Designing a minibinder against a HicB family antitoxin

How can one small protein satisfy backbone hydrogen-bonding groups, greasy side chains and charges of both signs on a single surface? That is the problem posed by this site on a type II toxin-antitoxin system HicB family antitoxin from Chloroflexota. It combines a strand edge, proline-rich loops and a helical region bearing aromatic and aliphatic side chains.

Target sequence: MELEDYLAVPYVLAFETVQLPDGRWVRRAEYPELPGCYADAESAVEALDRLEVEQVRYLQERLARGEPIPVPRPPLPGRALGAQRLAFARWLVKEGKLSEQLAES

Starting minibinder, 87 residues: GKYKVKVKKVKIPETPEIKEYNKRNEEKRKKLSKEEIEEIKKNYEEWAYEYGQFALKKGVKGTDPAYIAFSENGVVQEFKVEIIEEN

The predicted pose of the binder on its target:
């Protein structure tokens, strides 16, 4: 499989609020099925944007090193529907269904 | 033709990576009541449906299924989403 094929795999998209070692609270967007593939930011939308970039970097490095990349489900053959996943996640945040910022209180 | 969204809950593949993720988040999940977990899962199902509606509104008309999975607070659920043409 090539980079484009891995990018078409619908990996689980996870959102968390995490405390960094320095005590700050951040929003984390993660692909748990790609160990270590995550991005942190002060907002969920920013974390998603950074994760999109991080996923490409992550996959390129593993491919270059010949390291195994999990494929828990087949790549989506119709990339149009798959391409809507991040746009949808941003929409969820905008609609207040997924918190844009760190939890209140 | 008309299109509709179909959503089906599916069992998430139990890879070593997902098992480790679930173990790592067990303490967060334990802080949730049974009712909170069910509400989170209900919200995920609504989000999966809305994902299909969102794509349909953007003009996506493919017949190929897509998978989408959500996780918050260690509660993970995956769905198969299809946009199906009606006769």
């Amino acid at each position: 499989m090539e980079l484009e094929d891995y990018l078409a795999v619908p990996y689980v998209l996870a959102f968390e609020t995490v405390q960094l070692p320095d005590g700050r609270w951040v929003r984390r967007a993660e692909y748990p099925e790609l160990p270590g593939c995550y991005a942190d930011a002060e907002s969920a939308v920013e974390a998603l944007d950074r994760l999109e970039v991080e996923q490409v970097r992550y996959l390129q490095e593993r491919l270059a090193r010949g390291e195994p990349i999990p494929v828990p489900r087949p790549p989506l053959p119709g990339r149009a529907l798959g391409a809507q996943r991040l746009a949808f996640a941003r929409w969820l945040v905008k609609e207040g269904k997924l918190s844009e910022q760190l939890a209140e209180s | 033709g008309k299109y509709k969204v179909k959503v089906k809950k599916v069992k998430i593949p139990e890879t070593p990576e997902i098992k480790e993720y679930n173990k790592r988040n067990e303490e967060k999940r334990k802080k949730l009541s049974k009712e909170e977990i069910e509400e989170i899962k209900k919200n995920y199902e609504e989000w999966a449906y809305e994902y299909g509606q969102f794509a349909l509104k953007k003009g996506v008309k493919g017949t190929d299924p897509a998978y989408i999975a959500f996780s918050e607070n260690g509660v993970v659920q995956e769905f198969k989403v299809e946009i199906i043409e009606e006769n």

All structures and binding effects described here are computed predictions, not measurements. Each round makes substitutions in the parent, the best binder so far, and is judged against it.

Round 1. The variant p.Lys28Asn + p.Asp64Tyr + p.Ser71Tyr underperforms in silico and is dropped. In binder helix 1, Asn28 gives up lysine's salt bridge to target Glu16. In binder strand 2, Tyr64 adds contact with target Leu81, while Tyr71 reaches target Val12 but loses the backbone hydrogen bond to Leu13. The new packing apparently fails to repay the lost polar interactions.

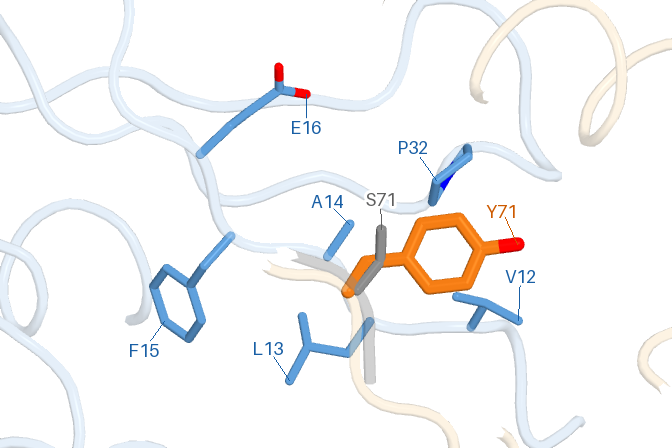
The p.Ser71Tyr substitution beside target Val12, Leu13, Ala14 and Phe15, with the old side chain gray, the new one orange and target residues blue. In every panel, a dashed line is a polar contact in that particular model; the text counts only contacts that most of the models share.

Round 2. With p.Arg24Lys + p.Phe54Met, predicted binding is about the same, and the parent stays. Binder Lys24 keeps the positive charge but not the salt bridge to target Glu30. In binder helix 2, Met54 still meets target Phe88 and Trp91 but leaves Gln84 and Ala87. A new hydrogen bond from binder Lys58 to target Gln84 may offset these losses.

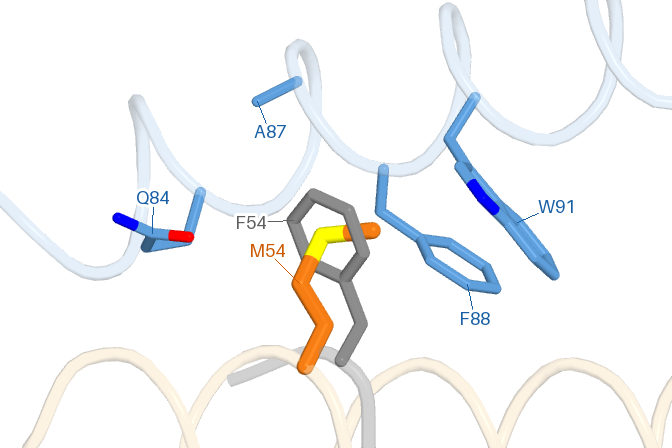
The p.Phe54Met substitution with target Gln84, Ala87, Phe88 and Trp91.

Round 3. The calculation favors p.Ala66Gly + p.Tyr67Ser, which becomes the parent. Both substitutions shrink residues in binder strand 2. Ala66 rests against target Leu76 and Leu81, and Tyr67 against target Pro10 and Arg73, whereas their replacements only graze the surface. Binder Glu50 gains packing with target Lys97, but binder Tyr51 loses its hold on target Leu81 and Gln84. The contacts do not readily explain the improvement, though relief of crowding is one possibility.

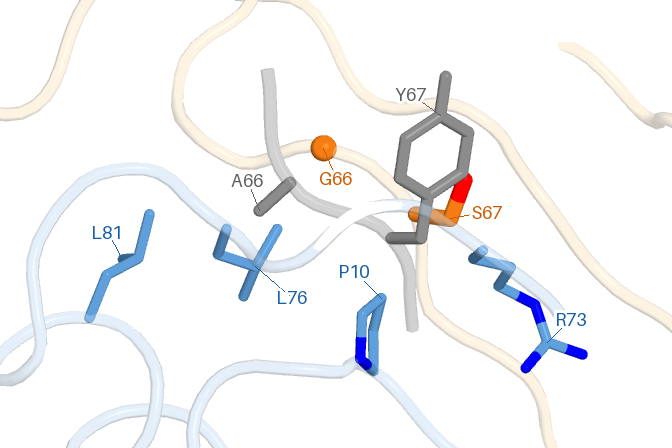
The p.Ala66Gly + p.Tyr67Ser substitutions with target Pro10, Arg73, Leu76 and Leu81.

Round 4. For p.Ile12Lys + p.Tyr51Ile, predicted binding is much weaker. Binder Ile12, in a loop, covers target Val12, while lysine merely brushes target Pro72 and Arg73, and the neighboring binder Pro13 loses both. In helix 2, Ile51 retains target Phe88 but lacks tyrosine's reach to Arg85. Lost packing at either site could be responsible.

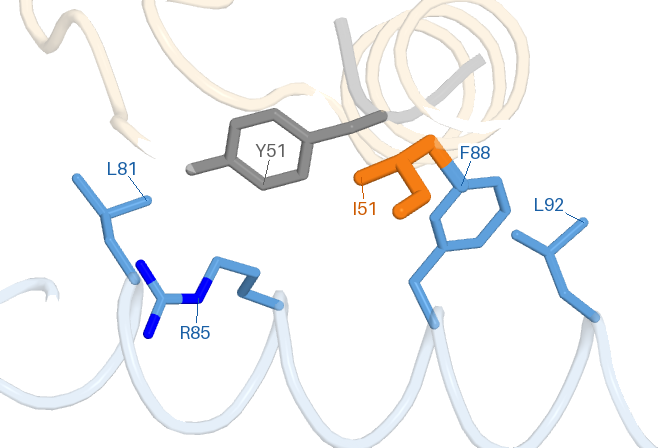
The p.Tyr51Ile substitution with target Leu81, Arg85, Phe88 and Leu92.

Round 5. The pair p.Ile12Lys + p.Asn25Asp is computed to be unfavorable. Binder Lys12 now forms a hydrogen bond to the backbone of target Pro72, but lies near the positive Arg73. In helix 1, Asp25 puts a negative charge beside target Glu16, which the neutral asparagine only skims. Each substitution brings like charges together, so repulsion is a plausible cost.

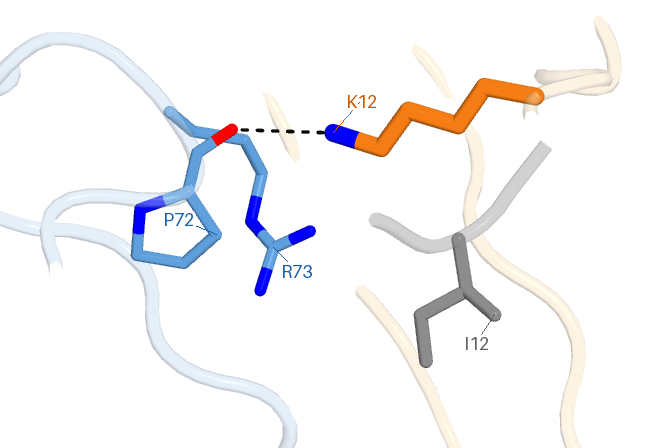
The p.Ile12Lys substitution with target Pro72 and Arg73, the old binder superimposed on the new pose.

Round 6. The calculation strongly disfavors p.Tyr21Gln + p.Ser71Leu. In binder helix 1, Gln21 stays against target Pro32 but lacks tyrosine's hydrogen bond to Glu16. Binder Leu71 still touches target Ala14, yet the backbone hydrogen bonds to Leu13 and Phe15 are gone. Leucine has the same backbone groups as serine, so its bulk probably keeps the strands from pairing closely.

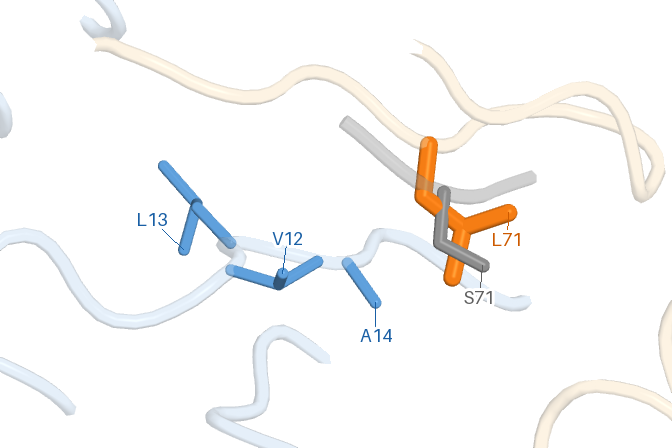
The p.Ser71Leu substitution with target Val12, Leu13 and Ala14.

Round 7. With p.Thr15Lys + p.Ile68Met, predicted binding is weaker. Binder loop residue Thr15 lies against target Pro72, whereas lysine finds no lasting partner, and binder Pro13 also leaves target Pro72 and Arg73. In strand 2, Met68 keeps target Phe88 and adds Arg85. The loosened loop may outweigh that gain.

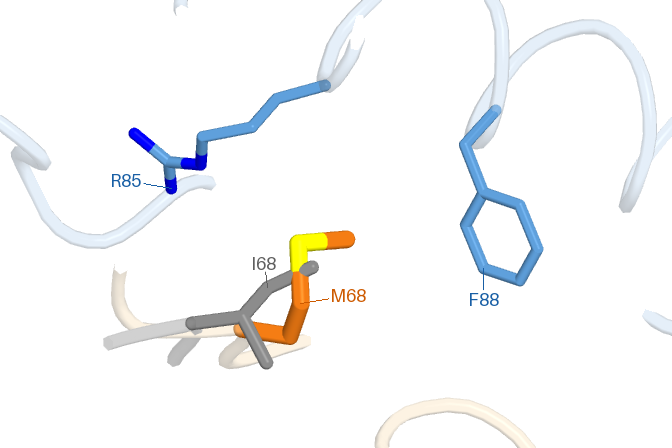
The p.Ile68Met substitution with target Arg85 and Phe88.

Round 8. The variant p.Glu17Lys + p.Trp47Phe underperforms in silico by a wide margin. In binder helix 1, Glu17 spans target Glu33, Pro35 and Pro70, but lysine keeps only Pro35, although its charge might seem to suit Glu33. In helix 2, Trp47 covers target Leu92, Lys97 and Leu98, and the smaller phenylalanine keeps only Leu92. Both patches lose coverage, and their shares of the penalty cannot be separated.

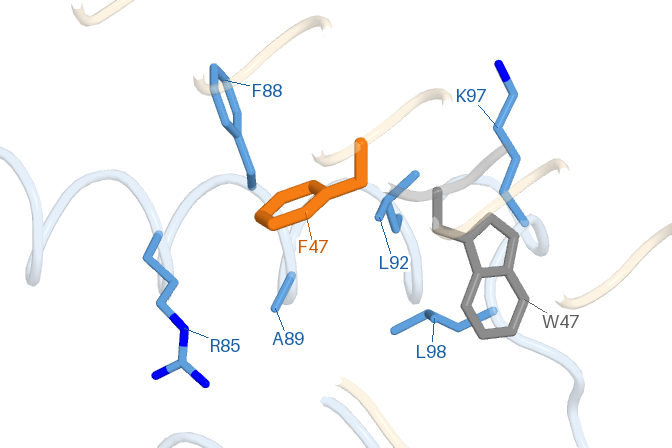
The p.Trp47Phe substitution with target Phe88, Leu92, Lys97 and Leu98.

Round 9. The combination p.Trp47Ile + p.Ile68Trp is disfavored by the calculation. Binder Ile47 contacts target Phe88 and Leu92 but no longer extends to Lys97 and Leu98. Binder Trp68 holds target Phe88 and adds Arg85, as methionine does. A large ring on the strand does not seem to replace the one removed from the helix.

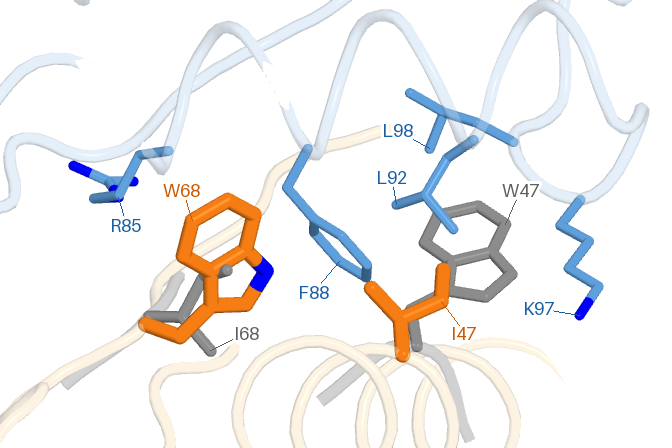
The p.Trp47Ile + p.Ile68Trp substitutions with target Arg85, Phe88, Leu92, Lys97 and Leu98.

Round 10. For p.Glu17Met + p.Lys58Gln, predicted binding is weaker. Binder Met17 meets the same target residues as glutamate, namely Glu33, Pro35 and Pro70, and Gln58 in helix 2 remains against target Gln84. Binder Pro13 loses target Arg73, but helix 1 gains polar contacts. These changes offer no clear explanation.

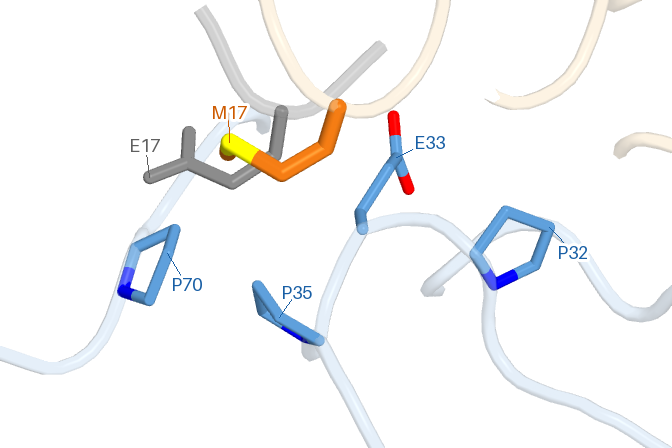
The p.Glu17Met substitution with target Pro32, Glu33, Pro35 and Pro70.

Round 11. The pair p.Ser67Phe + p.Ser71Ile underperforms in silico. Binder Phe67 settles against target Pro10, which serine only grazes. Binder Ile71 adds target Val12 to its contact with Ala14 but forfeits the backbone hydrogen bonds to Leu13 and Phe15. As with tyrosine and leucine here, extra bulk appears to cost strand pairing.

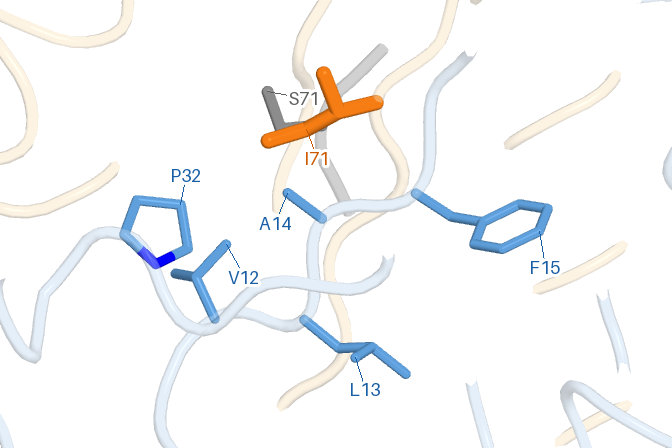
The p.Ser71Ile substitution with target Val12, Leu13, Ala14 and Phe15.

Round 12. Introducing p.Glu17Tyr + p.Arg24Ile is computed to be unfavorable. Binder Tyr17 preserves the contacts with target Glu33, Pro35 and Pro70. The uncharged Ile24 cannot replace arginine's salt bridge to target Glu30, and binder Ser71 loses its backbone bond to target Leu13. Since round 2 loses the same bridge without a net penalty, the bridge alone is an uncertain explanation.

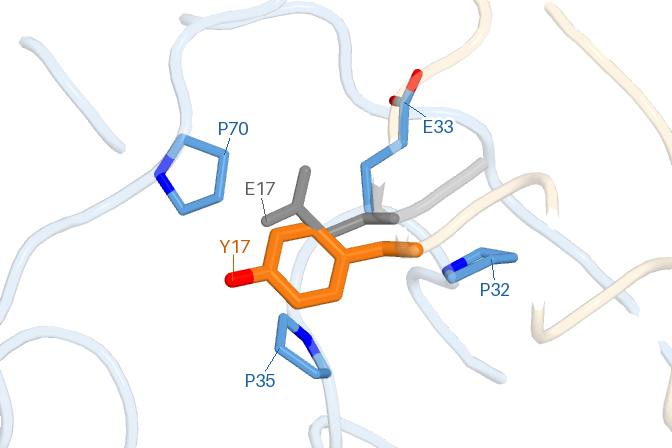
The p.Glu17Tyr substitution with target Pro32, Glu33, Pro35 and Pro70.

Round 13. With p.Trp47Ile + p.Gly74Arg, predicted binding is far weaker. Binder Ile47 touches target Phe88, Leu92 and Lys97 but misses Leu98. Binder loop position 74 has no stable target partner before or after, while binder Pro13 and Glu17 lose contacts along the target loop from Pro70 to Arg73. Glycine permits backbone angles that arginine resists, so an indirect cost may add to the loss of tryptophan.

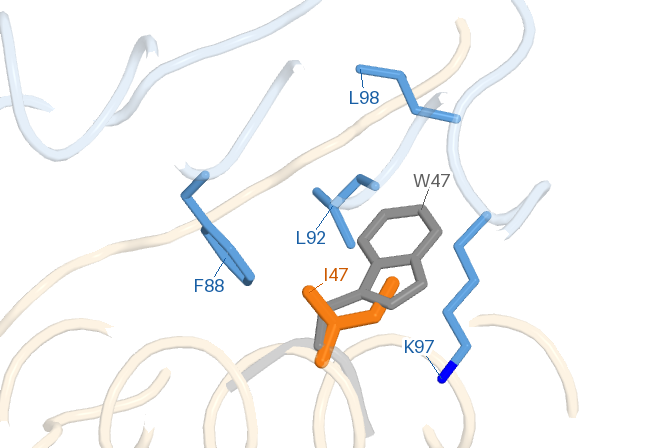
The p.Trp47Ile substitution with target Phe88, Leu92, Lys97 and Leu98.

Round 14. The variant p.Glu17Tyr + p.Ser67Met is strongly disfavored by the calculation. Binder Tyr17 again keeps glutamate's partners, and Met67 engages target Arg73 more fully than serine does. However, binder Pro13 loses target Pro72 and Arg73, and binder Ala69 loses its backbone bond to target Leu13. A larger residue at 67 may unsettle its surroundings, though Tyr17 could also contribute.

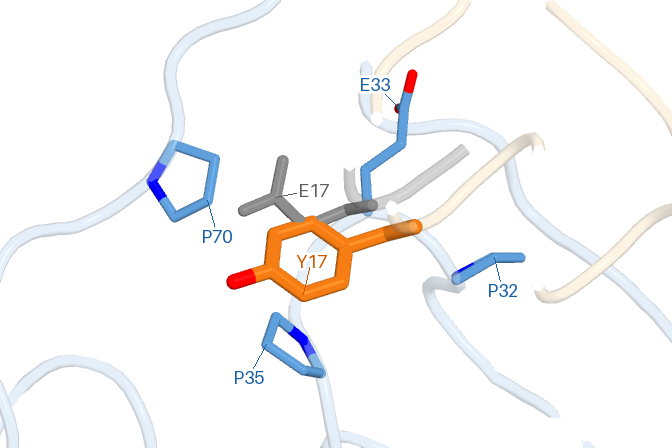
The p.Glu17Tyr substitution beside target Pro32, Glu33, Pro35 and Pro70.

Round 15. Together, p.Tyr21Leu + p.Phe54Leu + p.Ala69Tyr are computed to be highly unfavorable. Binder Leu21 cannot form tyrosine's hydrogen bond to target Glu16, and binder Leu54 keeps target Phe88 while losing Gln84 and Ala87. In strand 2, Tyr69 touches target Val12 and Ala14 but loses alanine's backbone bond to Leu13. The binder also moves on the target, suggesting a disruption that goes beyond any one contact.

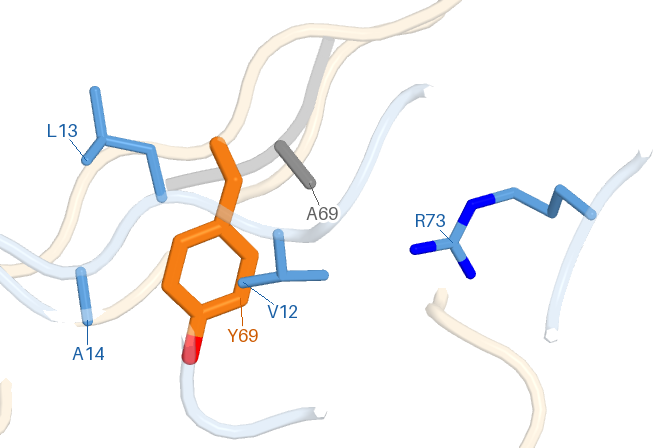
The p.Ala69Tyr substitution with target Val12, Leu13, Ala14 and Arg73.

Round 16. The pair p.Asn25Phe + p.Glu72Val outperforms in silico and replaces the parent held since round 3. Binder Phe25 lies against target Glu16 without the like charge that aspartate brings. In strand 2, Val72 exchanges glutamate's contact with target Phe15 for Leu98, Gln101 and Leu102, a largely nonpolar patch that should suit valine. Target Glu16 loses its salt bridge to binder Lys28 but gains one to Arg24. Better packing at either substituted site could explain the gain.

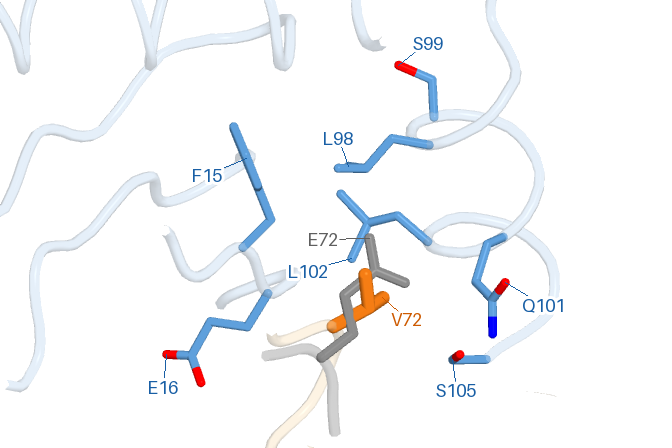
The p.Glu72Val substitution with target Phe15, Leu98, Gln101 and Leu102.

Round 17. After p.Trp47Tyr + p.Glu50Leu + p.Val76Thr, predicted binding is essentially unchanged, so the parent is retained. Binder Tyr47 loses target Gln101 but keeps Leu92, Lys97 and Leu98, and adds a hydrogen bond to the Lys97 backbone. Nearby in helix 2, Leu50 holds target Phe88 but loses the salt bridge to Lys97. Position 76 in strand 3 only skims target Val12 either way. Gains and losses may cancel.

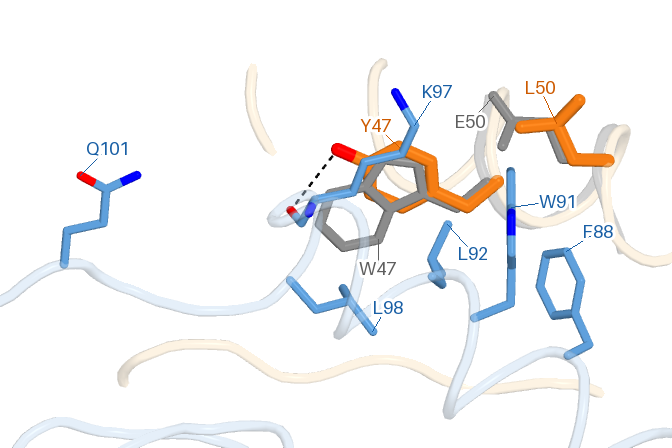
The p.Trp47Tyr + p.Glu50Leu substitutions with target Phe88, Leu92, Lys97, Leu98 and Gln101.

Round 18. With p.Ile40Val + p.Trp47Tyr + p.Pro65Ser, predicted binding is stronger, and all three are carried forward. Binder Tyr47 again bonds to the backbone of target Lys97, this time with binder Glu50 in place. Val40 in helix 2 loses target Gln101, and Ser65 in strand 2 brushes target Leu81 instead of Leu76. Binder Tyr44 gains target Leu98, while binder Tyr51 regains packing with target Leu81 and a hydrogen bond to its backbone. Removing proline may let this region settle, but no substitution is isolated.

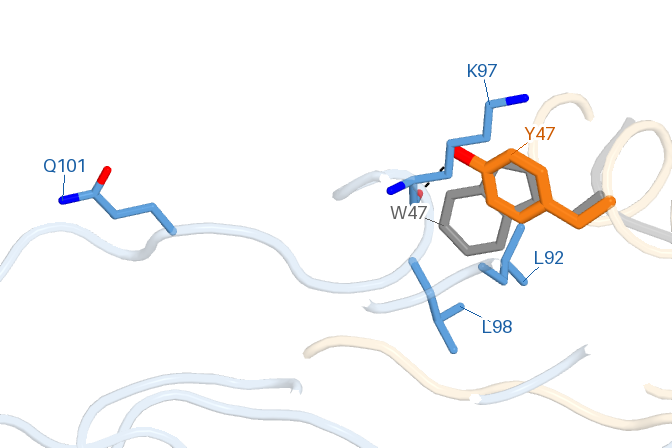
The p.Trp47Tyr substitution with target Leu92, Lys97, Leu98 and Gln101.

Round 19. The calculation heavily disfavors p.Tyr47Glu + p.Lys61Trp. Binder Glu47 keeps only target Leu92, losing Lys97, Leu98 and the hydrogen bond without forming a salt bridge. Binder loop residue Trp61 grazes target Leu81 and Gln84, where lysine grazes Arg79. Replacing a ring with a carboxylate beside leucines is a likely cost, and binder Tyr44 also loses target Leu98.

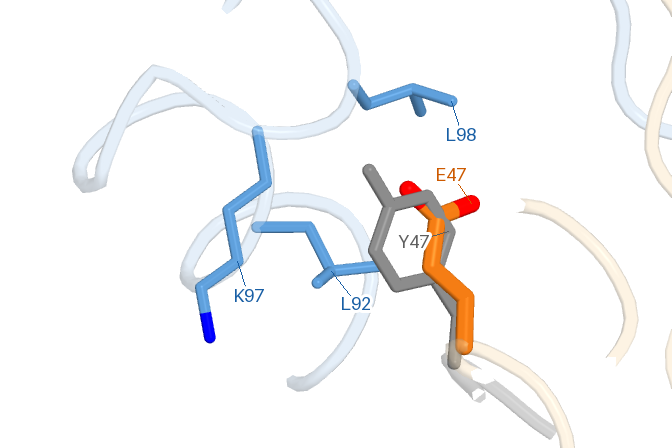
The p.Tyr47Glu substitution with target Leu92, Lys97 and Leu98.

The best design is that of round 18, carrying p.Asn25Phe + p.Ile40Val + p.Trp47Tyr + p.Pro65Ser + p.Ala66Gly + p.Tyr67Ser + p.Glu72Val. It far outperforms the starting binder in silico, and its interface is predicted with confidence.

Final sequence: GKYKVKVKKVKIPETPEIKEYNKRFEEKRKKLSKEEIEEVKKNYEEYAYEYGQFALKKGVKGTDSGSIAFSVNGVVQEFKVEIIEEN

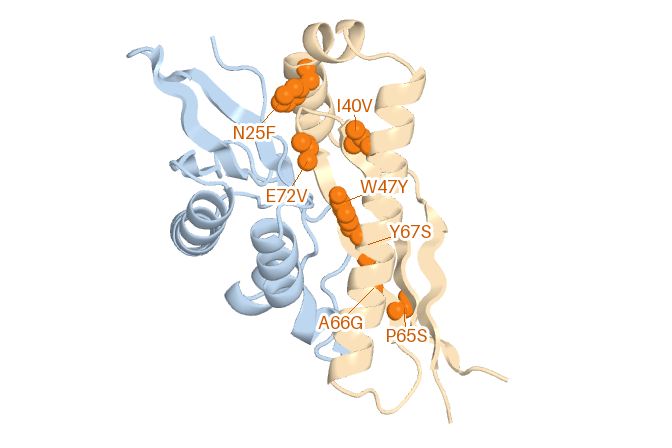
The whole final complex, with the target pale blue, the binder pale orange and side chains that differ from the start as orange spheres.

What does this target want from a binder? Because substitutions come in groups, preferences at single positions are inferences. The predictions favor a binder strand paired with target Leu13 and Phe15 through small residues, Ala69 and Ser71. They also favor small residues at binder positions 66 and 67, Ile68 against target Phe88, and a compact nonpolar Val72 facing target Leu98.

On binder helix 2, they favor tyrosine or tryptophan at 47, spanning target Leu92, Lys97 and Leu98, with tyrosine adding a hydrogen bond. Variants with phenylalanine, isoleucine or glutamate there all fare worse. The best design also keeps Glu50 paired with target Lys97, and the aromatic Tyr51 and Phe54 around target Phe88. On binder helix 1 and the preceding loop, the predictions favor nonpolar Ile12 against target Val12, Pro13 and Thr15 beside target Pro72, and retention of Glu17. Binder Tyr21, Arg24 and Phe25 supply rings and a positive charge around target Glu16 and Glu30.

The changes to avoid, according to the predictions, are bulk at binder positions 67, 69 and 71, like charges beside target Glu16 or Arg73, and side-chain packing gained at the expense of backbone hydrogen bonds.